# Side-chain swaps in a minibinder against an Acacia protease-domain protein

Target, a ubiquitin-like protease family profile domain-containing protein from Acacia crassicarpa: MSQTTMEQRQEYISRRLCNVRRKVYLLPFFHSRHWQLVLMCMAEYKVIFLCSTHGEPVPTLVQTINDAMRTFQIDALKNRPSKAKEPKWLRLETRRQPQASNLCGQYIMKHMYDIVTKGNTKLYAKMFQCPAPFSDAELEHIRNLFCQYLYDLILSDQGQ

Starting minibinder, 64 residues: MKKPDVGAQKDENGDILVIITLDDDDDDDDPEEFAQEILGAFAKDAPSEDPELFEKFIKFLSKR

Computed backbone of the complex, before any changes:
Amino acid sequence: MSQTTMEQRQEYISRRLCNVRRKVYLLPFFHSRHWQLVLMCMAEYKVIFLCSTHGEPVPTLVQTINDAMRTFQIDALKNRPSKAKEPKWLRLETRRQPQASNLCGQYIMKHMYDIVTKGNTKLYAKMFQCPAPFSDAELEHIRNLFCQYLYDLILSDQGQ
Amino acid sequence: MKKPDVGAQKDENGDILVIITLDDDDDDDDPEEFAQEILGAFAKDAPSEDPELFEKFIKFLSKR
Repeated sequence: MSQTTMEQRQEYISRRLCNVRRKVYLLPFFHSRHWQLVLMCMAEYKVIFLCSTHGEPVPTLVQTINDAMRTFQIDALKNRPSKAKEPKWLRLETRRQPQASNLCGQYIMKHMYDIVTKGNTKLYAKMFQCPAPFSDAELEHIRNLFCQYLYDLILSDQGQ
Repeated sequence: MKKPDVGAQKDENGDILVIITLDDDDDDDDPEEFAQEILGAFAKDAPSEDPELFEKFIKFLSKR
């Protein structure tokens, strides 16, 4: 039986944090037919929320992430519960897609590309403080990367 | 062998949360290839949770 409660999602996230202990986690989130990206920066203890339509994060998502990060401080870092803090959610003027476009998936893919290829976690807030849309060339690059991946995947499956 | 560690969860409302764990913050052998693997891992796991959503991603990515 699959369990989908907020508590179980929180426990899943906190266990990944405790077991893997990386500096950065990428959490693509699909809600109301819209992709958004959450970036958990563990060393800086900050959360960056990237929404190309500048919507607010869903309160249950915020609670889930905050609770998972607080649990990490208690269970993995051995902080007393009274000392465990919620992370700071950064309020940034992030990239805004053109009105009436369906680009949110490409936006989060471009963000993930930038995180991986340009990654200095201390500079992420500065990198994402940019409200201008991605250029057509930037989005075309991401589309080409994804299409190449799909093509390669199809070729590898043919031998199966 | 897949390098990025990806997990996905779908709740009863149809919301999907994906968590991608980057292996190493000092891996700089080929960041372009690593980025393509992250994007591929995301695309592979997200469609298995919601095939209609994957189809929409493909439509978005294939042409304007």

The binder's second strand paired with the target strand spanning Leu26 to Phe30. Its two helices covered a largely hydrophobic target surface including Trp35, Met109, Val116 and Phe146. All structures and binding outcomes here were computed, not measured. Each mutant was built on and compared with the incumbent, the best design so far.

## 1. Leu53Val

The predicted effect of Leu53Val was neutral. The shorter side chain, in the binder's second helix, only grazed target Phe30 and Trp35, where leucine had rested. The starting design remained the incumbent.

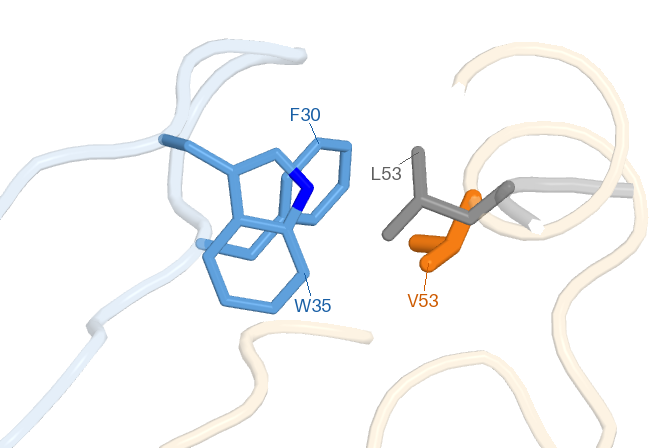
Leu53Val, with the old side chain gray, the new one orange, and target Phe30 and Trp35 blue. Here and below, any dashes link polar atoms that lie close in one sampled model; the text counts only contacts that most of the models share.

## 2. Leu22Gly

Leu22Gly had a negative predicted effect. Just beyond the second strand, leucine had contacted target Val24 and hydrogen-bonded through its backbone to target Arg22. The mutant could not be placed reliably; glycine may have removed packing and loosened the loop.

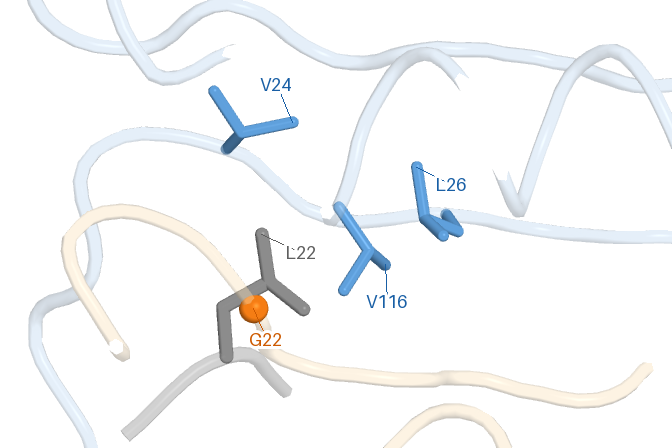
Leu22Gly with target Val24, Leu26 and Val116.

## 3. Gln9Tyr + Leu61Trp

For Gln9Tyr + Leu61Trp, the predicted effect was neutral. In the first strand, tyrosine gave up hydrogen bonds to target Arg9 but added contact with target Tyr12. In the second helix, tryptophan lost leucine's contacts with target Arg143 and Phe146. Neither swap was kept.

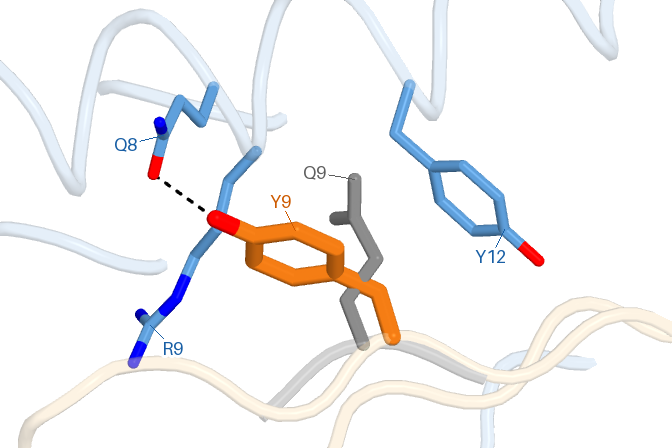
Gln9Tyr with target Gln8, Arg9 and Tyr12.

## 4. Phe54Met

Phe54Met was neutral in the prediction and was not kept. Methionine lost this second-helix position's contact with target Leu150, but binder Phe57 took it up, possibly compensating.

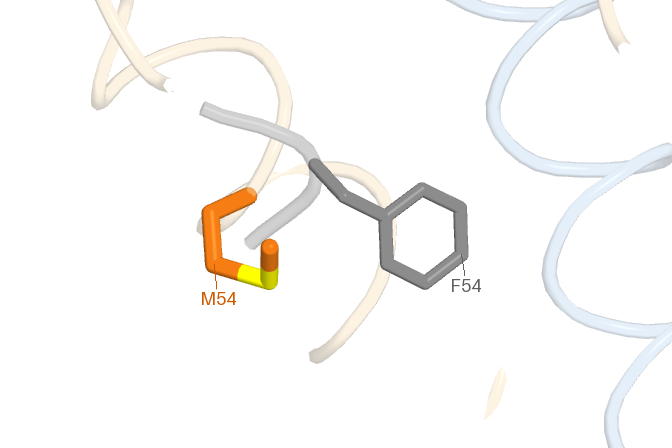
Phe54Met, with the old binder overlaid on the new pose.

## 5. Leu17Ile + Ile20Pro

The predicted effect of Leu17Ile + Ile20Pro was strongly negative. Binder Leu17 had nestled among target Arg9, Ile13, Leu27 and Phe29, while binder Ile20 paired backbones with target Leu26. No dependable pose emerged. Proline lacks an amide hydrogen and plausibly disrupted strand pairing, although neither swap was tested alone.

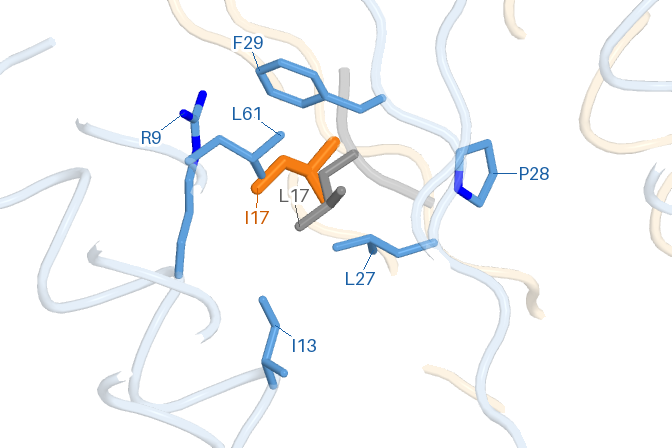
Leu17Ile with target Arg9, Ile13, Leu27 and Phe29.

## 6. Asp15Glu

Asp15Glu gave a neutral predicted effect and was set aside. The longer second-strand acid retained contacts with target Phe29 and His31 and formed a salt bridge with target Arg9. Binder Gln9 lost its hydrogen bonds to that arginine, perhaps cancelling the gain.

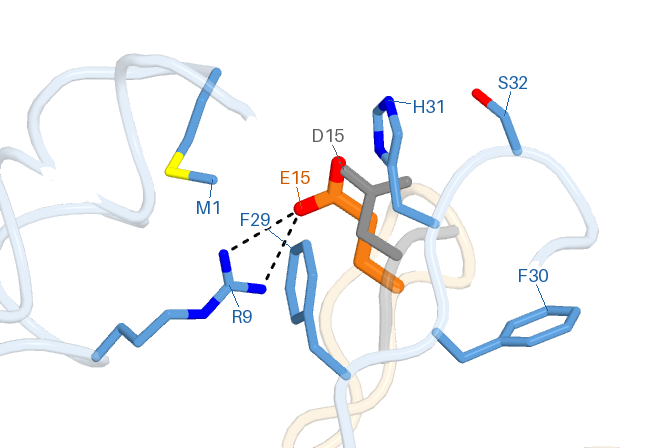
Asp15Glu with target Arg9, Phe29 and His31.

## 7. Val6Ile + Glu32Asp

Val6Ile + Glu32Asp was predicted to be neutral, leaving the incumbent in place. Either side chain at first-strand position 6 merely brushed target Arg16. In the first helix, aspartate preserved the hydrogen bond to target Tyr113 while its packing shifted to target Leu145.

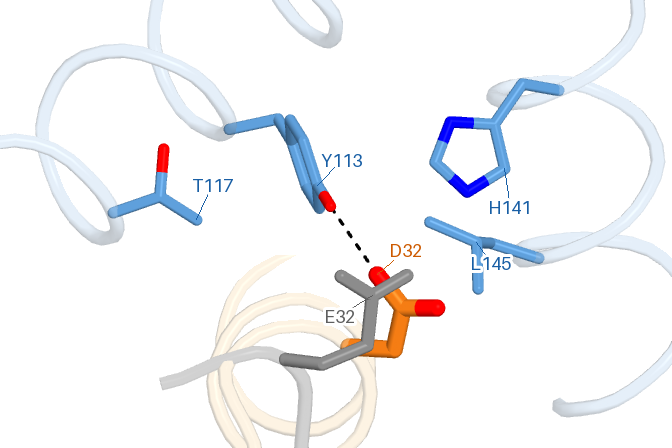
Glu32Asp with target Tyr113 and Leu145.

## 8. Val18Pro + Lys56Pro

With Val18Pro + Lys56Pro, the predicted effect was negative. Valine had paired backbones with target Pro28, and lysine had sat near the like-charged target Arg33. The mutant's placement was uncertain. Proline could have distorted the second strand, the second helix or both, outweighing any relief of repulsion.

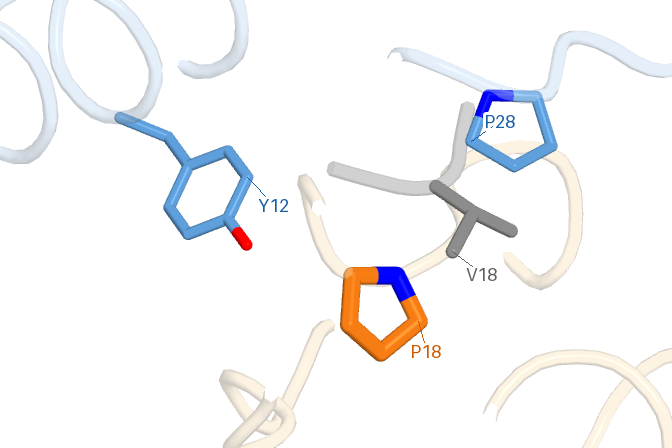
Val18Pro with target Tyr12 and Pro28.

## 9. Pro31Leu + Arg64Asp

Pro31Leu + Arg64Asp had a neutral predicted effect and was dropped. Leucine, early in the first helix, lay against target Thr117 as proline had. At the binder's C terminus, removing a positive charge near target Arg143 brought no evident benefit, and aspartate found no stable partner.

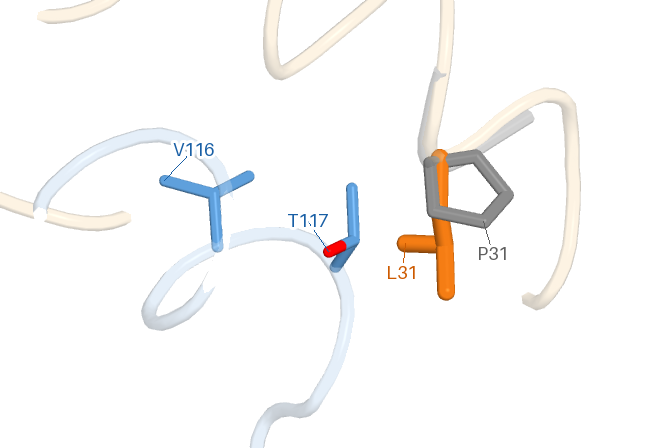
Pro31Leu with target Val116 and Thr117.

## 10. Pro47Arg + Phe60Asp

The predicted effect of Pro47Arg + Phe60Asp was positive, and this mutant became the incumbent. Arginine formed a salt bridge from the first helix to target Asp157, where proline had made no lasting contact. In the second helix, aspartate met polar target Asn102, replacing phenylalanine's contact with target Leu103. Binder Gly7 and Ala8 also gained backbone hydrogen bonds to target Tyr12. Either swap could have supplied the benefit.

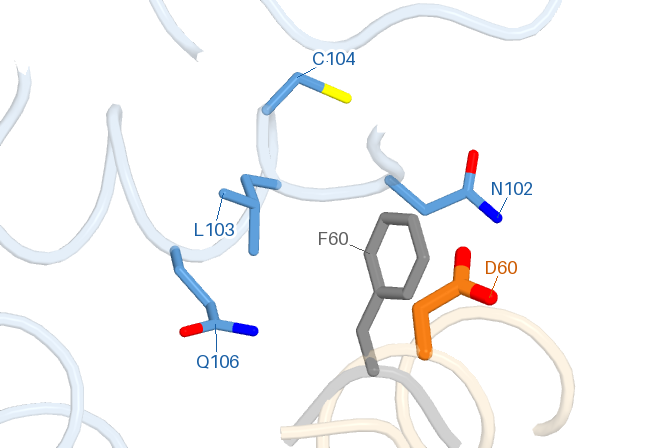
Phe60Asp with target Asn102, Leu103 and Gln106.

## 11. Ala35Trp + Phe57Val

Ala35Trp + Phe57Val came out negative in the prediction. The first-helix tryptophan added target Met112 and Leu145 to alanine's partners. The second-helix valine kept target Trp35 but lost target Gly105, Met109 and Phe146. A cavity left by the ring, or crowding by the new tryptophan, might explain the result.

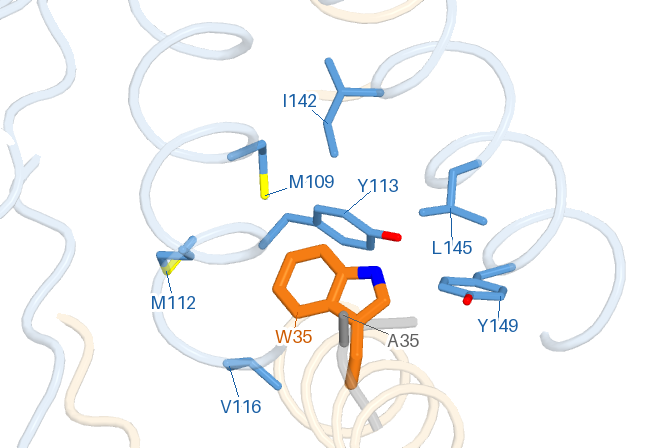
Ala35Trp with target Met112, Tyr113, Val116 and Leu145.

## 12. Val18Ile

For Val18Ile, the predicted effect was neutral, and valine stayed. Isoleucine, also branched and suited to strands, preserved backbone pairing with target Pro28 and additionally reached target Trp35. Binder Ile20 meanwhile lost its packing against target Leu26.

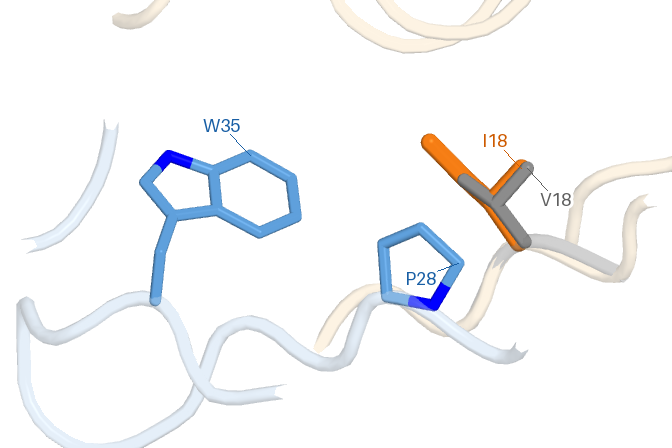
Val18Ile with target Pro28 and Trp35.

## 13. Asp15Arg + Ile38Met

Asp15Arg + Ile38Met produced a negative predicted effect. In this incumbent, aspartate formed a salt bridge with target Arg9 and a hydrogen bond with target His31. Arginine lost both, pairing only through its backbone with target Phe30. The first-helix methionine gained packing against target Met112 and Val116, so charge reversal seemed the likelier cause, though it was not isolated.

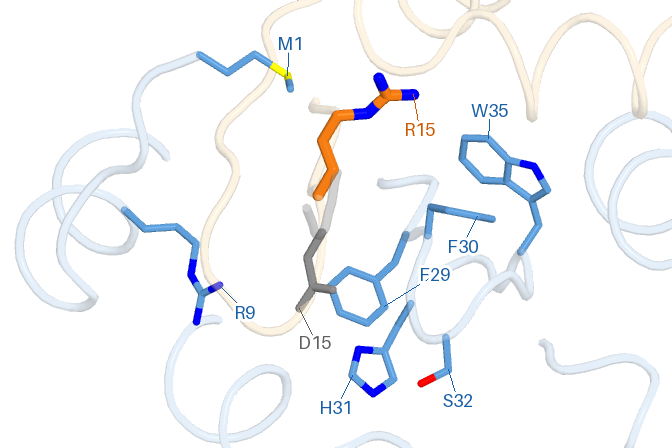
Asp15Arg with target Arg9, Phe30 and His31.

## 14. Ala46Ile

Ala46Ile had a strongly positive predicted effect and was carried forward. Both residues, late in the first helix, rested against target Trp35, so no new partner explained the gain. The larger hydrophobic side chain probably covered the indole ring more fully.

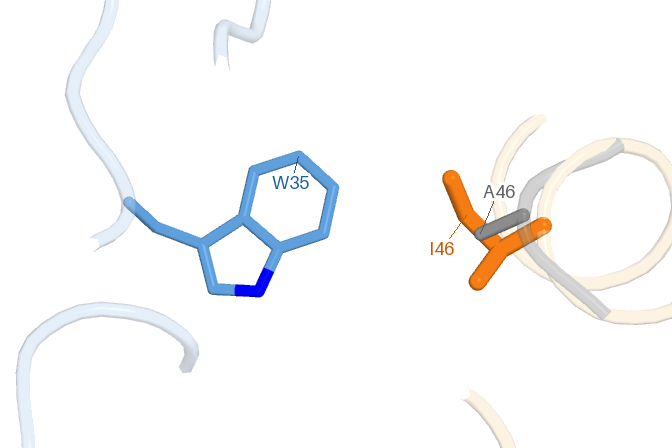
Ala46Ile with target Trp35.

## 15. Asp15Thr + Leu17Met

For Asp15Thr + Leu17Met, the predicted effect was strongly negative. Threonine retained the hydrogen bond to target His31 but lost the salt bridge to target Arg9. Methionine kept leucine's partners. Lost charge or added flexibility on the second strand may have mattered, but the contacts did not explain so large a decline.

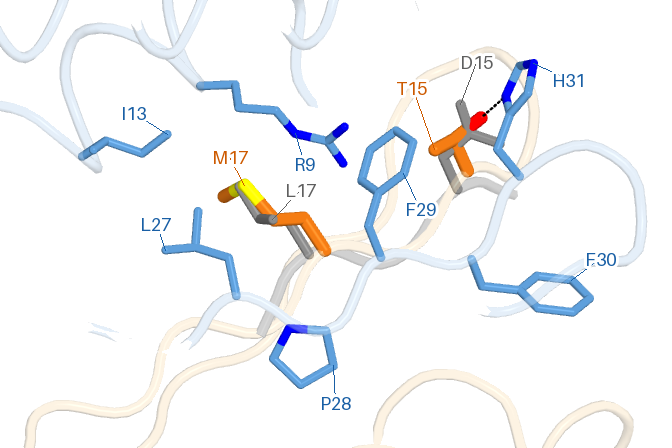
Asp15Thr + Leu17Met with target Arg9, Ile13, Phe29 and His31.

## 16. Gly40Ala

Gly40Ala was predicted to be neutral and was not adopted. The added methyl group in the first helix settled against target Tyr149, which glycine had scarcely reached, while binder Leu39 lost contact with target Ile142.

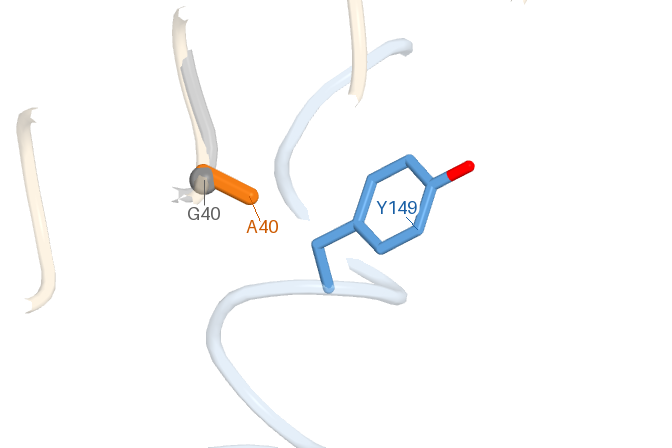
Gly40Ala with target Tyr149.

## 17. Leu53Val + Leu61Thr

Leu53Val + Leu61Thr had a positive predicted effect, and both second-helix swaps were kept. Valine maintained contact with target Phe30 and Trp35. Threonine kept target Phe146 and exchanged target Gln106 and Met109 for Arg143, while binder Asp60 gained a backbone hydrogen bond to target Gln106. A small polar residue may suit this edge. Leu53Val alone had been neutral, but on an earlier incumbent, so the credit remained uncertain.

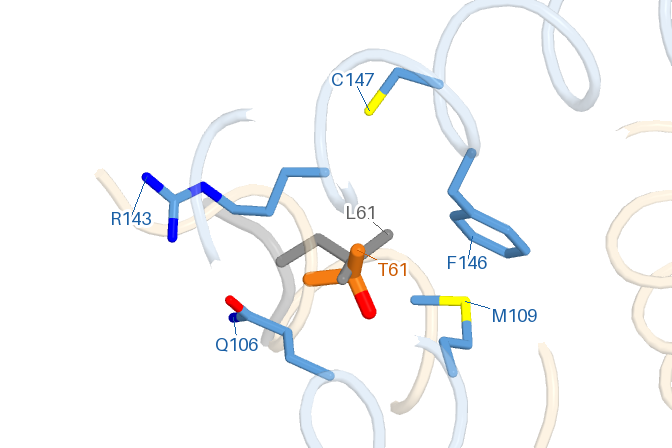
Leu61Thr with target Gln106, Met109, Arg143 and Phe146.

## Final design

The best design carried Ala46Ile + Pro47Arg + Leu53Val + Phe60Asp + Leu61Thr, with a strongly positive predicted effect relative to the start and a confidently modelled interface.

Final sequence: MKKPDVGAQKDENGDILVIITLDDDDDDDDPEEFAQEILGAFAKDIRSEDPEVFEKFIKDTSKR

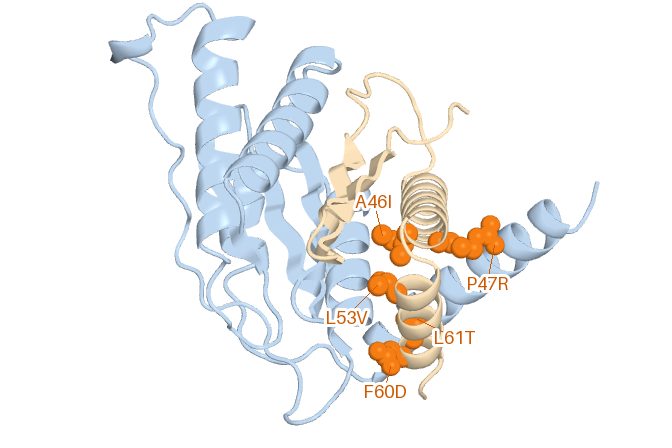
The final complex, with the target pale blue, the binder pale orange and swapped side chains as orange spheres.

## What the predictions favored

The predictions favored an intact pairing strand, with binder positions 16, 18 and 20 bonded to the target backbone, hydrophobic side chains from 16 to 20, and leucine at 22. An acid at binder position 15 appeared to suit target Arg9 and His31.

On the helices, the clearest preference was isoleucine over alanine at binder position 46, against target Trp35, which binder Phe42 and Phe57 also contacted. Around this hydrophobic core, binder Arg47 opposite target Asp157 and the polar binder residues Asp60 and Thr61 were favored, though only in paired swaps.

The predictions argued against glycine at binder position 22 and, less certainly because the swaps were paired, against proline in the pairing strand, losing the acid at 15 or shrinking binder Phe57. Extra contacts alone did not reliably improve predicted binding.